A minibinder for a leucine-rich repeat protein of Hexamita inflata

The target was a leucine-rich repeat domain-containing protein from Hexamita inflata, possibly a single domain of a longer chain.

Target sequence: MHLSLIDNQIQDVSPLINLTHLQYLDIRKNYIQSIESLKNMVNLTSLKARSNRIVNIFPLHKLTNLETLMLGQNNIYDINPLHALSKLKYLDLFNNKIVDISSLSHLQQLEYLDLFNNQVIDISPLYDLQNLNNVNLNTNFIASLDAYSHIYQMYKQKIQKQQLFQVKYYECYQKQPRFKN

The site ran across the target's strands and onto an adjoining helical region. The strands and their loops presented aromatic residues (Y90, F94, Y112, F116), polar ones (D114, N134, N136, N138) and a basic patch (R28, K48, R50). The helical region offered L145, Y148, I151, Y152 and Y155, and a loop from F165 to C172 bordered the site.

The starting binder was a helical protein of 92 residues: QALNFESNEDLIEYYAELMEETDDGEEIFRAASIVLAVNLEAAEKVLEILEEKLEKDPDNEALEILYFIASAAYIHFIGEELDDDEFEEYLQ

Folding the sequences together gives this model.
């Protein structure tokens, strides 16, 4: 079951509280502060909640079927509620207020992680995430190239097994017209 | 030392020159970190510079890590422009 409410000036999602069979929910580009009403949506595999006013994500802590979670452009600082979401493959958290990412250390299925523009200093929680092949740590407080060493080595080993060079992704999209902003 | 730029294009050009003029990985990292925060065009410019440097020094690990960092910024900005189905295909 699929529901999209993108860009609708919504502040209150309490009317959704009984839609516990949802597998896909898109509430991006609204004015939502509380996601308490999502706490029983245990069948969710995908939640898209970018561009809201969310701070407290504790309601997500039991949504263990989540594979895709989009939380970019909110006011989140505590991601400890994510620690048991072991099926996560795609996680975006860009443009938040995150400092401590230690809760990510056990998310072994993560393939994509976007932490662009947060306040992260210590990225060592990511060092054992063997499936991680797309990670953005730009615009944080990472002091030097040395911090990237472990993550790059995991990435390099994966590329050597699958294909010739990462340039494939870059060159393909460099030859296509960019979408107009 | 605080620098004020009239446009994103001027900021990108200034730091692109700094990146082109050095072979020191940490100096490149500091300049790139500012440029990669800006937009898709900025990420493209950094990747262009790094490709030119890697052509001259293909096994330089610092440059490889920098290319990885810049590619992540590029992917982020592409993800802002594409819908979810297009972006998921792009990531494959």
């Amino acid at each position: 079951m699929h529901l999209s409410l993108i860009d609708n000036q919504i502040q209150d999602v309490s009317p959704l509280i009984n839609l516990t069979h949802l597998q896909y929910l898109d509430i991006r580009k609204n004015y939502i502060q509380s996601i308490e009403s999502l706490k029983n949506m245990v069948n969710l595999t995908s939640l898209k909640a970018r561009s809201n006013r969310i701070v407290n994500i504790f309601p997500l802590h039991k949504l263990t079927n989540l594979e895709t979670l989009m939380l970019g452009q909110n006011n989140i600082y505590d991601i400890n509620p994510l620690h048991a979401l072991s099926k996560l493959k795609y996680l975006d958290l860009f443009n938040n207020k995150i400092v401590d990412i230690s809760s990510l250390s056990h998310l072994q299925q993560l393939e994509y992680l976007d932490l662009f523009n947060n306040q992260v200093i210590d990225i060592s929680p990511l060092y054992d995430l063997q499936n991680l092949n797309n990670v953005n740590l730009n615009t944080n407080f990472i002091a030097s190239l040395d911090a990237y060493s472990h993550i790059y080595q995991m990435y390099k080993q994966k590329i050597q097994k699958q294909q010739l060079f990462q340039v494939k992704y870059y060159e393909c999209y460099q030859k296509q017209p960019r979408f107009k902003n | 030392q605080a620098l004020n730029f009239e446009s994103n294009e001027d900021l990108i050009e200034y730091y692109a020159e700094l990146m082109e003029e050095t072979d020191d990985g940490e100096e490149i990292f500091r300049a790139a970190s500012i440029v990669l925060a800006v937009n898709l065009e900025a990420a493209e410019k950094v990747l262009e510079i790094l490709e030119e440097k890697l052509e001259k020094d293909p096994d330089n690990e610092a440059l490889e890590i920098l290319y990885f960092i810049a590619s992540a910024a590029y992917i982020h900005f592409i993800g802002e422009e594409l819908d979810d189905d297009e972006f998921e295909e792009y990531l494959q």

Its helix 4 lay across the middle of the site, helix 2 met the surface around target L145, and helix 5 reached the basic patch and target Y90 and Y112. Each variant was made from the best design so far, called the reference, and compared with it. All structures and binding effects here were model predictions, and experiments might show otherwise.

1. I65->Y + I75->S. The variant's predicted affinity for the target decreased sharply. In helix 4, binder I65 had rested against target L145, Y148 and Y152. Tyrosine kept L145 and Y152 but traded Y148 for S149. Position 75, marginal before, remained so as serine. The binder shifted, gaining a hydrogen bond from its E26 to target S144 but losing the one from its E61 to target Q153. A long, polar-tipped ring may have fitted poorly where a compact aliphatic group had sat, although the serine could also have contributed. The starting design remained the reference.

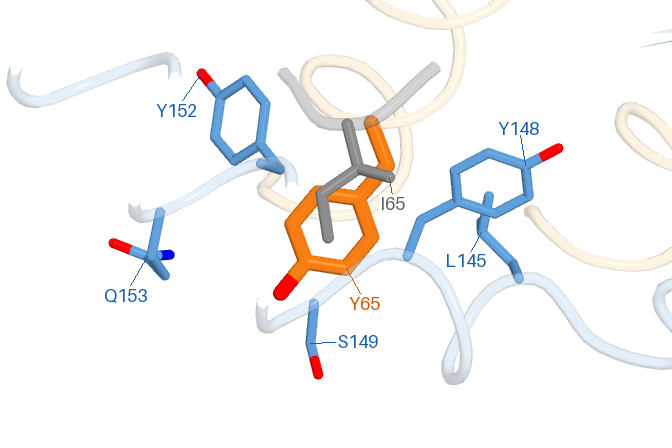
Binder I65->Y beside target L145, Y148, S149 and Y152, with the old side chain gray, the new one orange and target residues blue. Here and below, any dashes link polar atoms that lie close in one sampled model; the text counts only contacts that most of the models share.

2. E64->Q + E88->M. Checked in silico, this pair looked like an upgrade. Binder E64, in helix 4, had lain against target Y152, hydrogen-bonded to it and formed a salt bridge with target K156. Glutamine gave up the salt bridge and kept the rest. In helix 5, E88 had made no lasting contact, whereas methionine settled against target Y90. A flexible nonpolar chain suits an aromatic face, and exposed salt bridges often contribute little, so the exchange was plausibly favorable, though neither mutation was tested alone. Both were carried forward in the new reference.

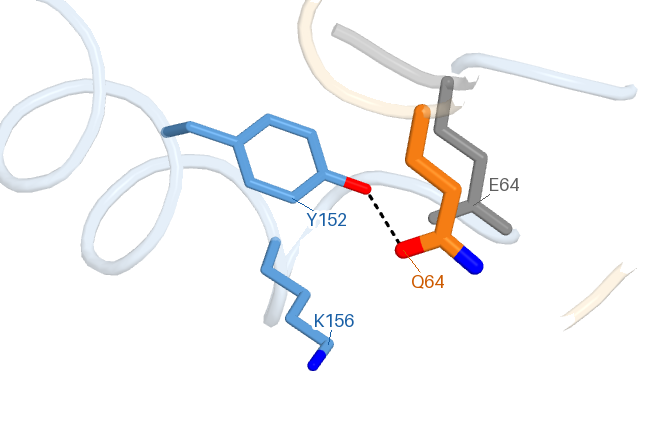
Binder E64->Q with target Y152 and K156.

3. A62->L + F68->E. Per the model, these mutations probably impaired recognition of the target. Binder F68, in helix 4, had occupied a hydrophobic patch formed by target V135, I151, Y152 and Y155. Glutamate retained only Y152. Leucine at 62 merely grazed target L145, as alanine had, and the binder moved enough for its I65 to leave L145. Replacing a well-surrounded ring with a carboxylate, which is costly to strip of water, seemed the likelier cause. Neither mutation was kept.

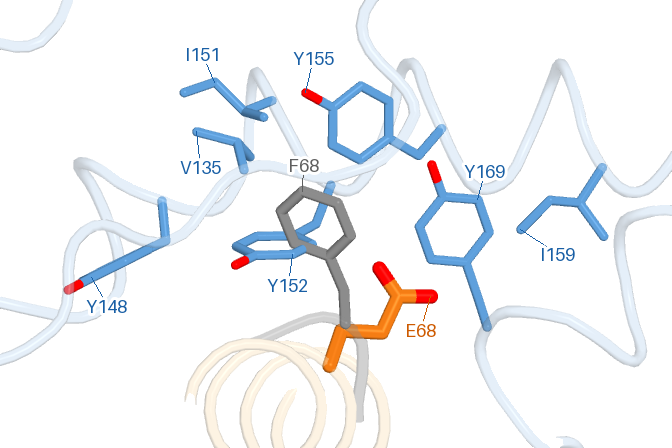
Binder F68->E among target V135, I151, Y152 and Y155.

4. H76->F + L82->T. The short version was that binding was likely much worse. Binder H76, in helix 4, had sat against target F94, D114 and F116 while hydrogen-bonding to D114. Phenylalanine touched the same residues but could not make that bond. Loop position 82 had no stable contact with either side chain. The binder repositioned, and its F77 lost target F116, although some contacts formed elsewhere. Histidine probably suited this spot because it offered both a ring for the aromatic neighbors and a polar partner for the aspartate. The reference stood.

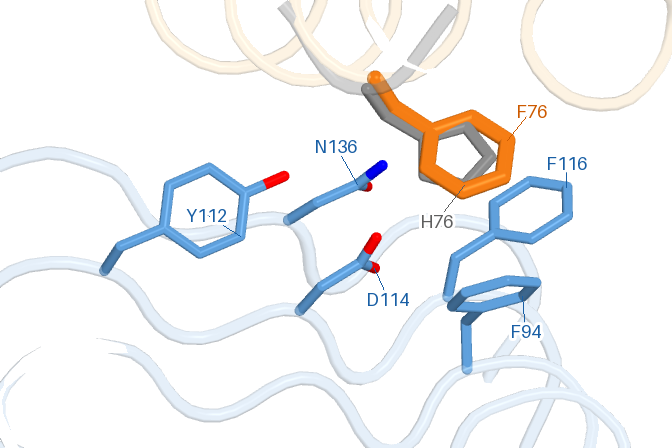
Binder H76->F facing target F94, D114 and F116.

5. D84->E + Y90->K. Against the reference, this variant was predicted to be a poorer binder. Both mutations lay in helix 5. Binder D84 had formed salt bridges with target R28 and R50 and touched target M70, and the longer glutamate preserved all of this. Lysine at binder position 90 still contacted target Y169, as tyrosine had. The contacts therefore did not explain the decline, though a lysine chain may be a weaker partner for a ring than another ring is. The variant was set aside.

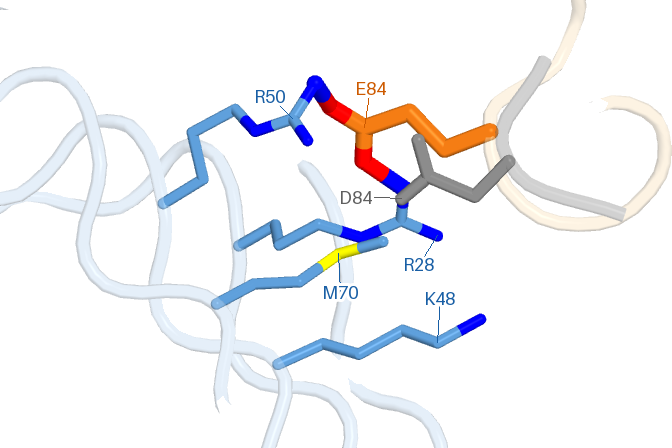
Binder D84->E near target R28, K48, R50 and M70.

6. L47->F + F87->K. Affinity for the target was computed to fall steeply. Phenylalanine at 47, in helix 3, reached target Y170, where leucine had had no regular partner. In helix 5, binder F87 had lain against target Y112, and lysine kept that contact and added a hydrogen bond. Yet the binder shifted, its L36 leaving target N138 and its H76 no longer packing against target D114. The new contacts evidently did not compensate, perhaps because the ring at 87 had helped seat helix 5. Both mutations were discarded.

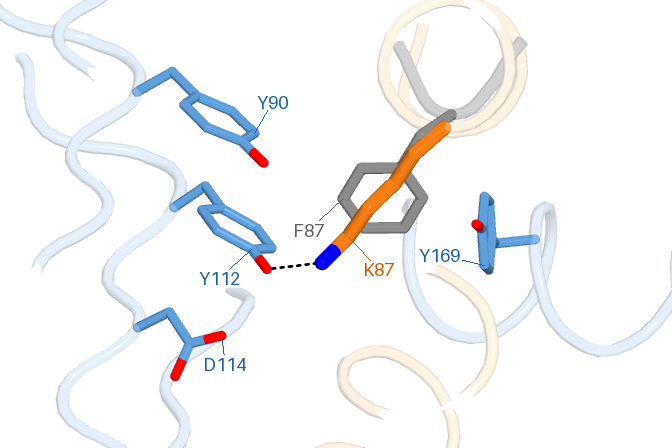
Binder F87->K beside target Y90 and Y112.

7. F29->I + E51->Q. In silico, this looked like a major downgrade. Binder F29, in helix 2, had spanned target S144, L145 and Y148, but isoleucine reached only L145. As the binder moved, its E26 also lost contact with S144 and L145, including a hydrogen bond to the L145 backbone. Position 51, in helix 3, gave up only a glancing contact with target F179. The pattern suggested that helix 2 needed the reach and flat face of a ring at 29, and that hydrophobicity alone was insufficient. The reference was unchanged.

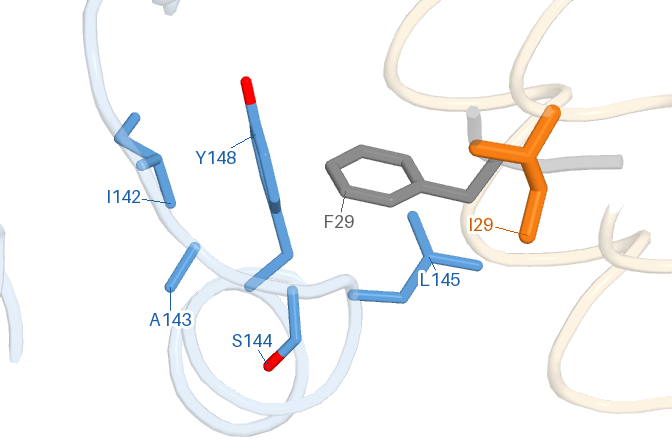
Binder F29->I against target S144, L145 and Y148.

8. A73->S + E89->D. According to the model, the pair probably weakened recognition. Serine at 73, in helix 4, only brushed target N136 and N138, like the alanine before it. Aspartate at 89, in helix 5, lost a faint contact with target Y169. The binder shifted, with its F77 leaving target F116 and its A37 moving from target T139 to F116. The direct contacts explained little, but both new residues favor helices less than those they replaced, which may have unsettled the fit. Neither was retained.

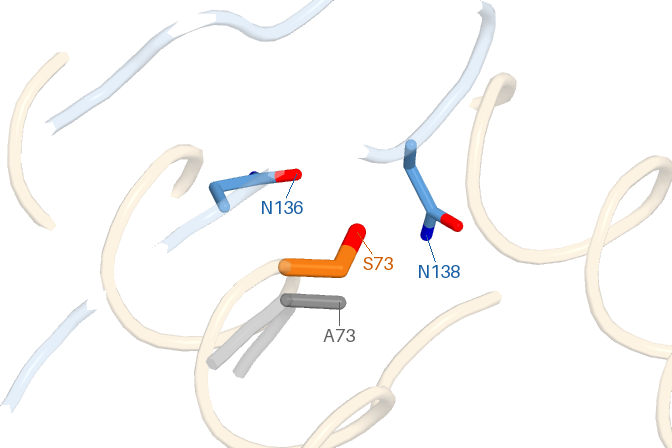
Binder A73->S next to target N136 and N138.

9. E81->Q + E89->N. In short, binding was likely unchanged. Binder position 81, in helix 4, had no persistent contact before or after, and asparagine at 89 lost the same faint contact with target Y169. These peripheral charges appeared dispensable, even though the binder's placement shifted. The result also hinted that losing E89 had not been the problem in the previous variant, although aspartate and asparagine are not equivalent. The reference was kept.

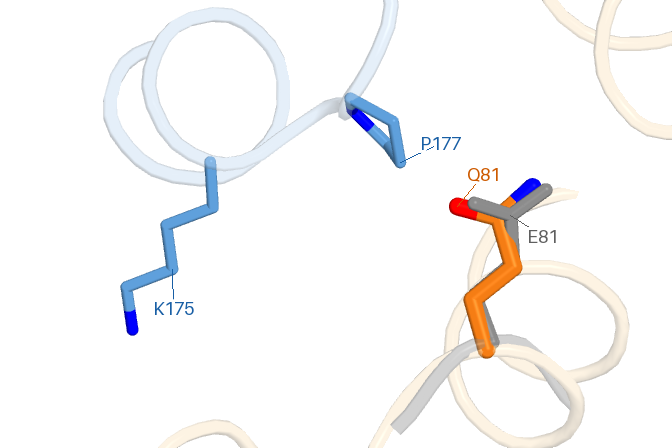
Binder E81->Q with target K175 and P177.

10. I65->F + D84->S. Relative to the reference, the variant was predicted to bind far more poorly. Phenylalanine at 65 kept target L145, Y148 and Y152 and added S149. Serine at 84 exchanged the salt bridges to target R28 and R50 for a hydrogen bond to target K48. The binder shifted, and its E26 came away from target S144 and L145. Both aromatic replacements of I65 had now accompanied a displaced binder and a large predicted loss, which pointed to excess bulk, although each had come with a second mutation. The variant was dropped.

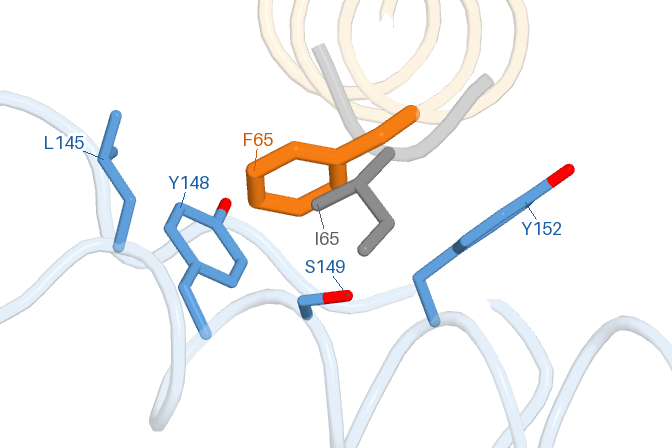
Binder I65->F among target L145, Y148, S149 and Y152.

11. A72->R + F87->V. Modelled affinity decreased greatly. Binder A72, in helix 4, had sat close against target N136, hydrogen-bonding to it through the backbone. Arginine kept this and added a hydrogen bond to target N134, while valine at 87 lost target Y112 altogether. The binder moved, separating its L36 from target N138 and its F68 from target I151. Arginine may have crowded a close approach, and removal of the F87 ring again coincided with a large decline, but the effects could not be separated. Neither mutation went forward.

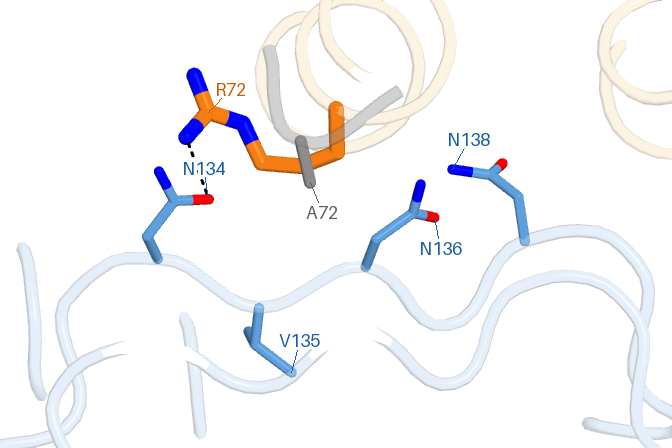
Binder A72->R near target N134, V135, N136 and N138.

12. E61->Y + L91->F. On computational inspection, this pair looked like a step down. Binder E61, in helix 4, had hydrogen-bonded to target Q153. Tyrosine kept that bond, added one to target S149 and lay against Y152 and Q153. In helix 5, L91 had touched target Y90 and Y112, whereas phenylalanine touched only Y112. Leucine may have fitted this pair of rings better than a rigid aromatic did, and the added contacts at 61 brought no net benefit. The reference stayed in place.

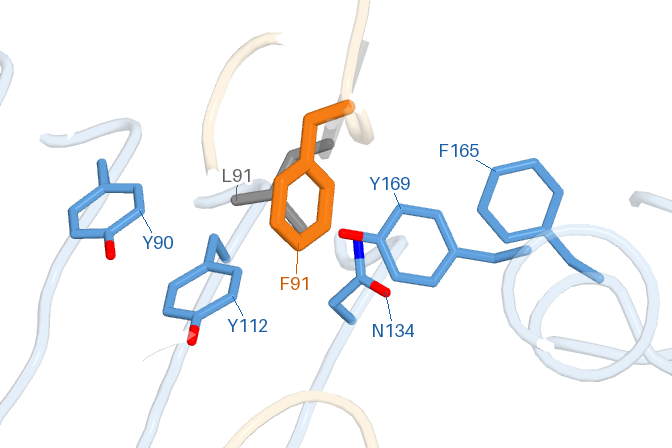
Binder L91->F beside target Y90 and Y112.

13. A2->E + F29->Y. Per the model, recognition was probably left intact. Binder position 2, in the N-terminal loop, stayed clear of the target. Tyrosine at 29 preserved the contacts with target S144, L145 and Y148 and added a hydrogen bond to the backbone of target I142. This supported the view that the ring was the important feature, with the hydroxyl tolerated but of no evident benefit. The mutations were not adopted.

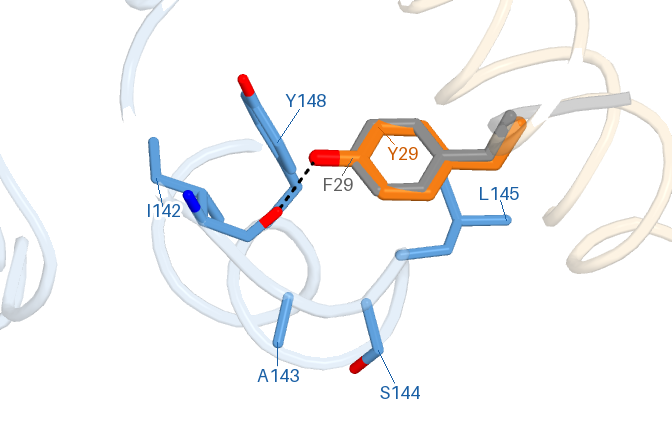
Binder F29->Y with target I142, S144, L145 and Y148.

14. E48->Y + E80->Q. The upshot was likely better binding. In helix 4, binder E80 had scarcely reached target F94, whereas glutamine rested against it. A neutral amide is easier than a carboxylate to place against an aromatic face, which may account for the gain. Binder position 48, in helix 3, made no sustained contact as either residue, so any contribution from it was not apparent at the interface. Both mutations entered the new reference.

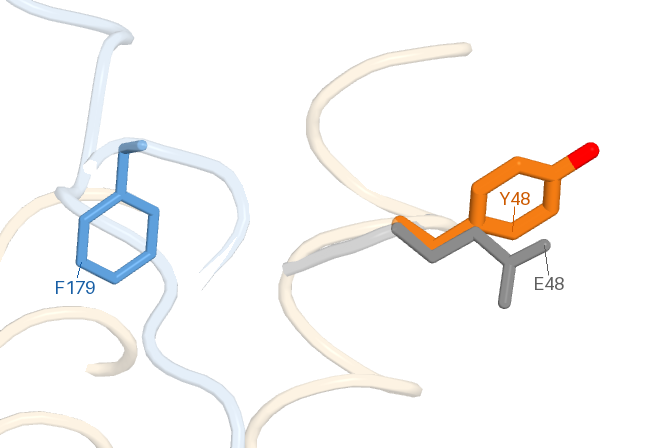
Binder E48->Y with target F179.

15. E81->V + D84->Q. Compared with the new reference, the variant was predicted to bind about equally well. Binder E81 had by now come to touch target C172, a contact that valine lost. Glutamine at 84 stayed against target K48 and M70 but gave up the salt bridges to R28, K48 and R50. Those bridges thus appeared inessential, which suggested that their loss alone had not caused the decline in variant 10. The reference was retained.

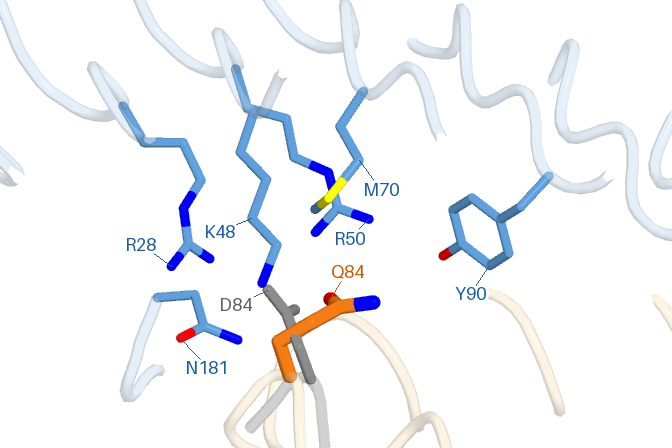
Binder D84->Q near target R28, K48, R50 and M70.

16. F29->Y + L36->N. Predicted affinity was maintained. Tyrosine at 29 again kept the ring's contacts and hydrogen-bonded to the backbone of target I142. Further along helix 2, binder L36 had lain against target N138, while asparagine only skimmed N138 and F116. Since F29->Y had also appeared in a neutral variant earlier, the leucine contact probably contributed little. Neither mutation was taken up.

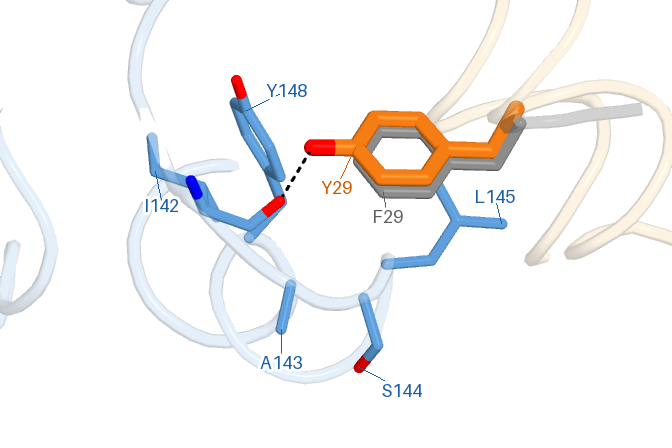
Binder F29->Y alongside target I142, S144, L145 and Y148.

17. E21->N + A62->S. Checked in silico, the pair made no appreciable difference. Binder position 21, in helix 1, lay away from the target, and serine at 62 grazed target L145 just as alanine had. Tolerance at these positions was consistent with their minimal part in the interface. The reference did not change.

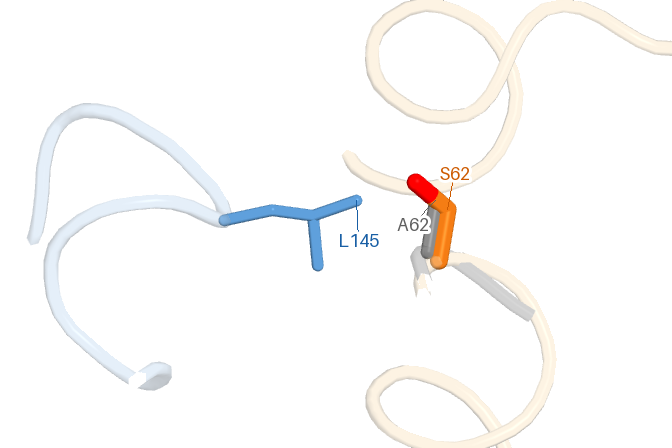
Binder A62->S next to target L145.

The best design overall was variant 14, which differed from the start by E48->Y + E64->Q + E80->Q + E88->M. It was predicted to bind better than the starting design, and its interface was modelled with confidence.

Final sequence: QALNFESNEDLIEYYAELMEETDDGEEIFRAASIVLAVNLEAAEKVLYILEEKLEKDPDNEALQILYFIASAAYIHFIGQELDDDEFMEYLQ

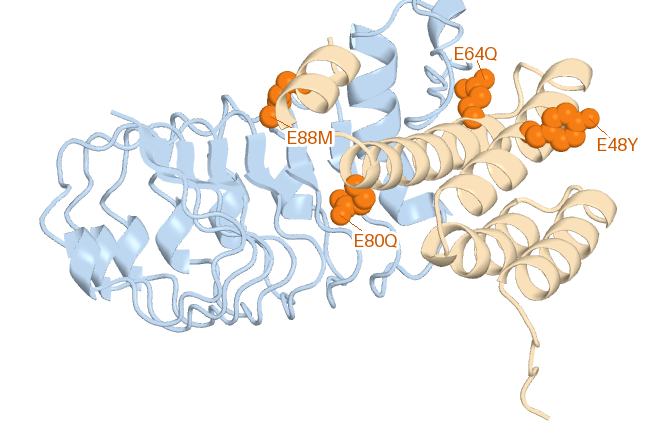
The final complex, with the target pale blue, the binder pale orange and the side chains that differ from the start shown as orange spheres.

Because mutations came in pairs, the preferences of individual positions remained inferences. The predictions favored a binder anchored by helix 4, with a compact aliphatic residue at 65 against target L145, Y148 and Y152, phenylalanine at 68 in the neighboring hydrophobic patch, alanine at 72 and 73 over target N136 and N138, and histidine at 76 to pair with target D114. On either side, they favored phenylalanine or tyrosine at binder position 29, phenylalanine at 87 and leucine at 91. The predicted gains came with uncharged residues replacing glutamates beside the target's rings: binder Q64 at Y152, Q80 at F94 and M88 at Y90. Salt bridges from binder positions 64 and 84 seemed optional. The predictions argued against a ring at 65, a charge at 68, a long side chain at 72, loss of the hydrogen bond at 76, and removal of the rings at 29 and 87. An added hydrogen bond was no assurance of better predicted binding, particularly when it came at the expense of the existing fit.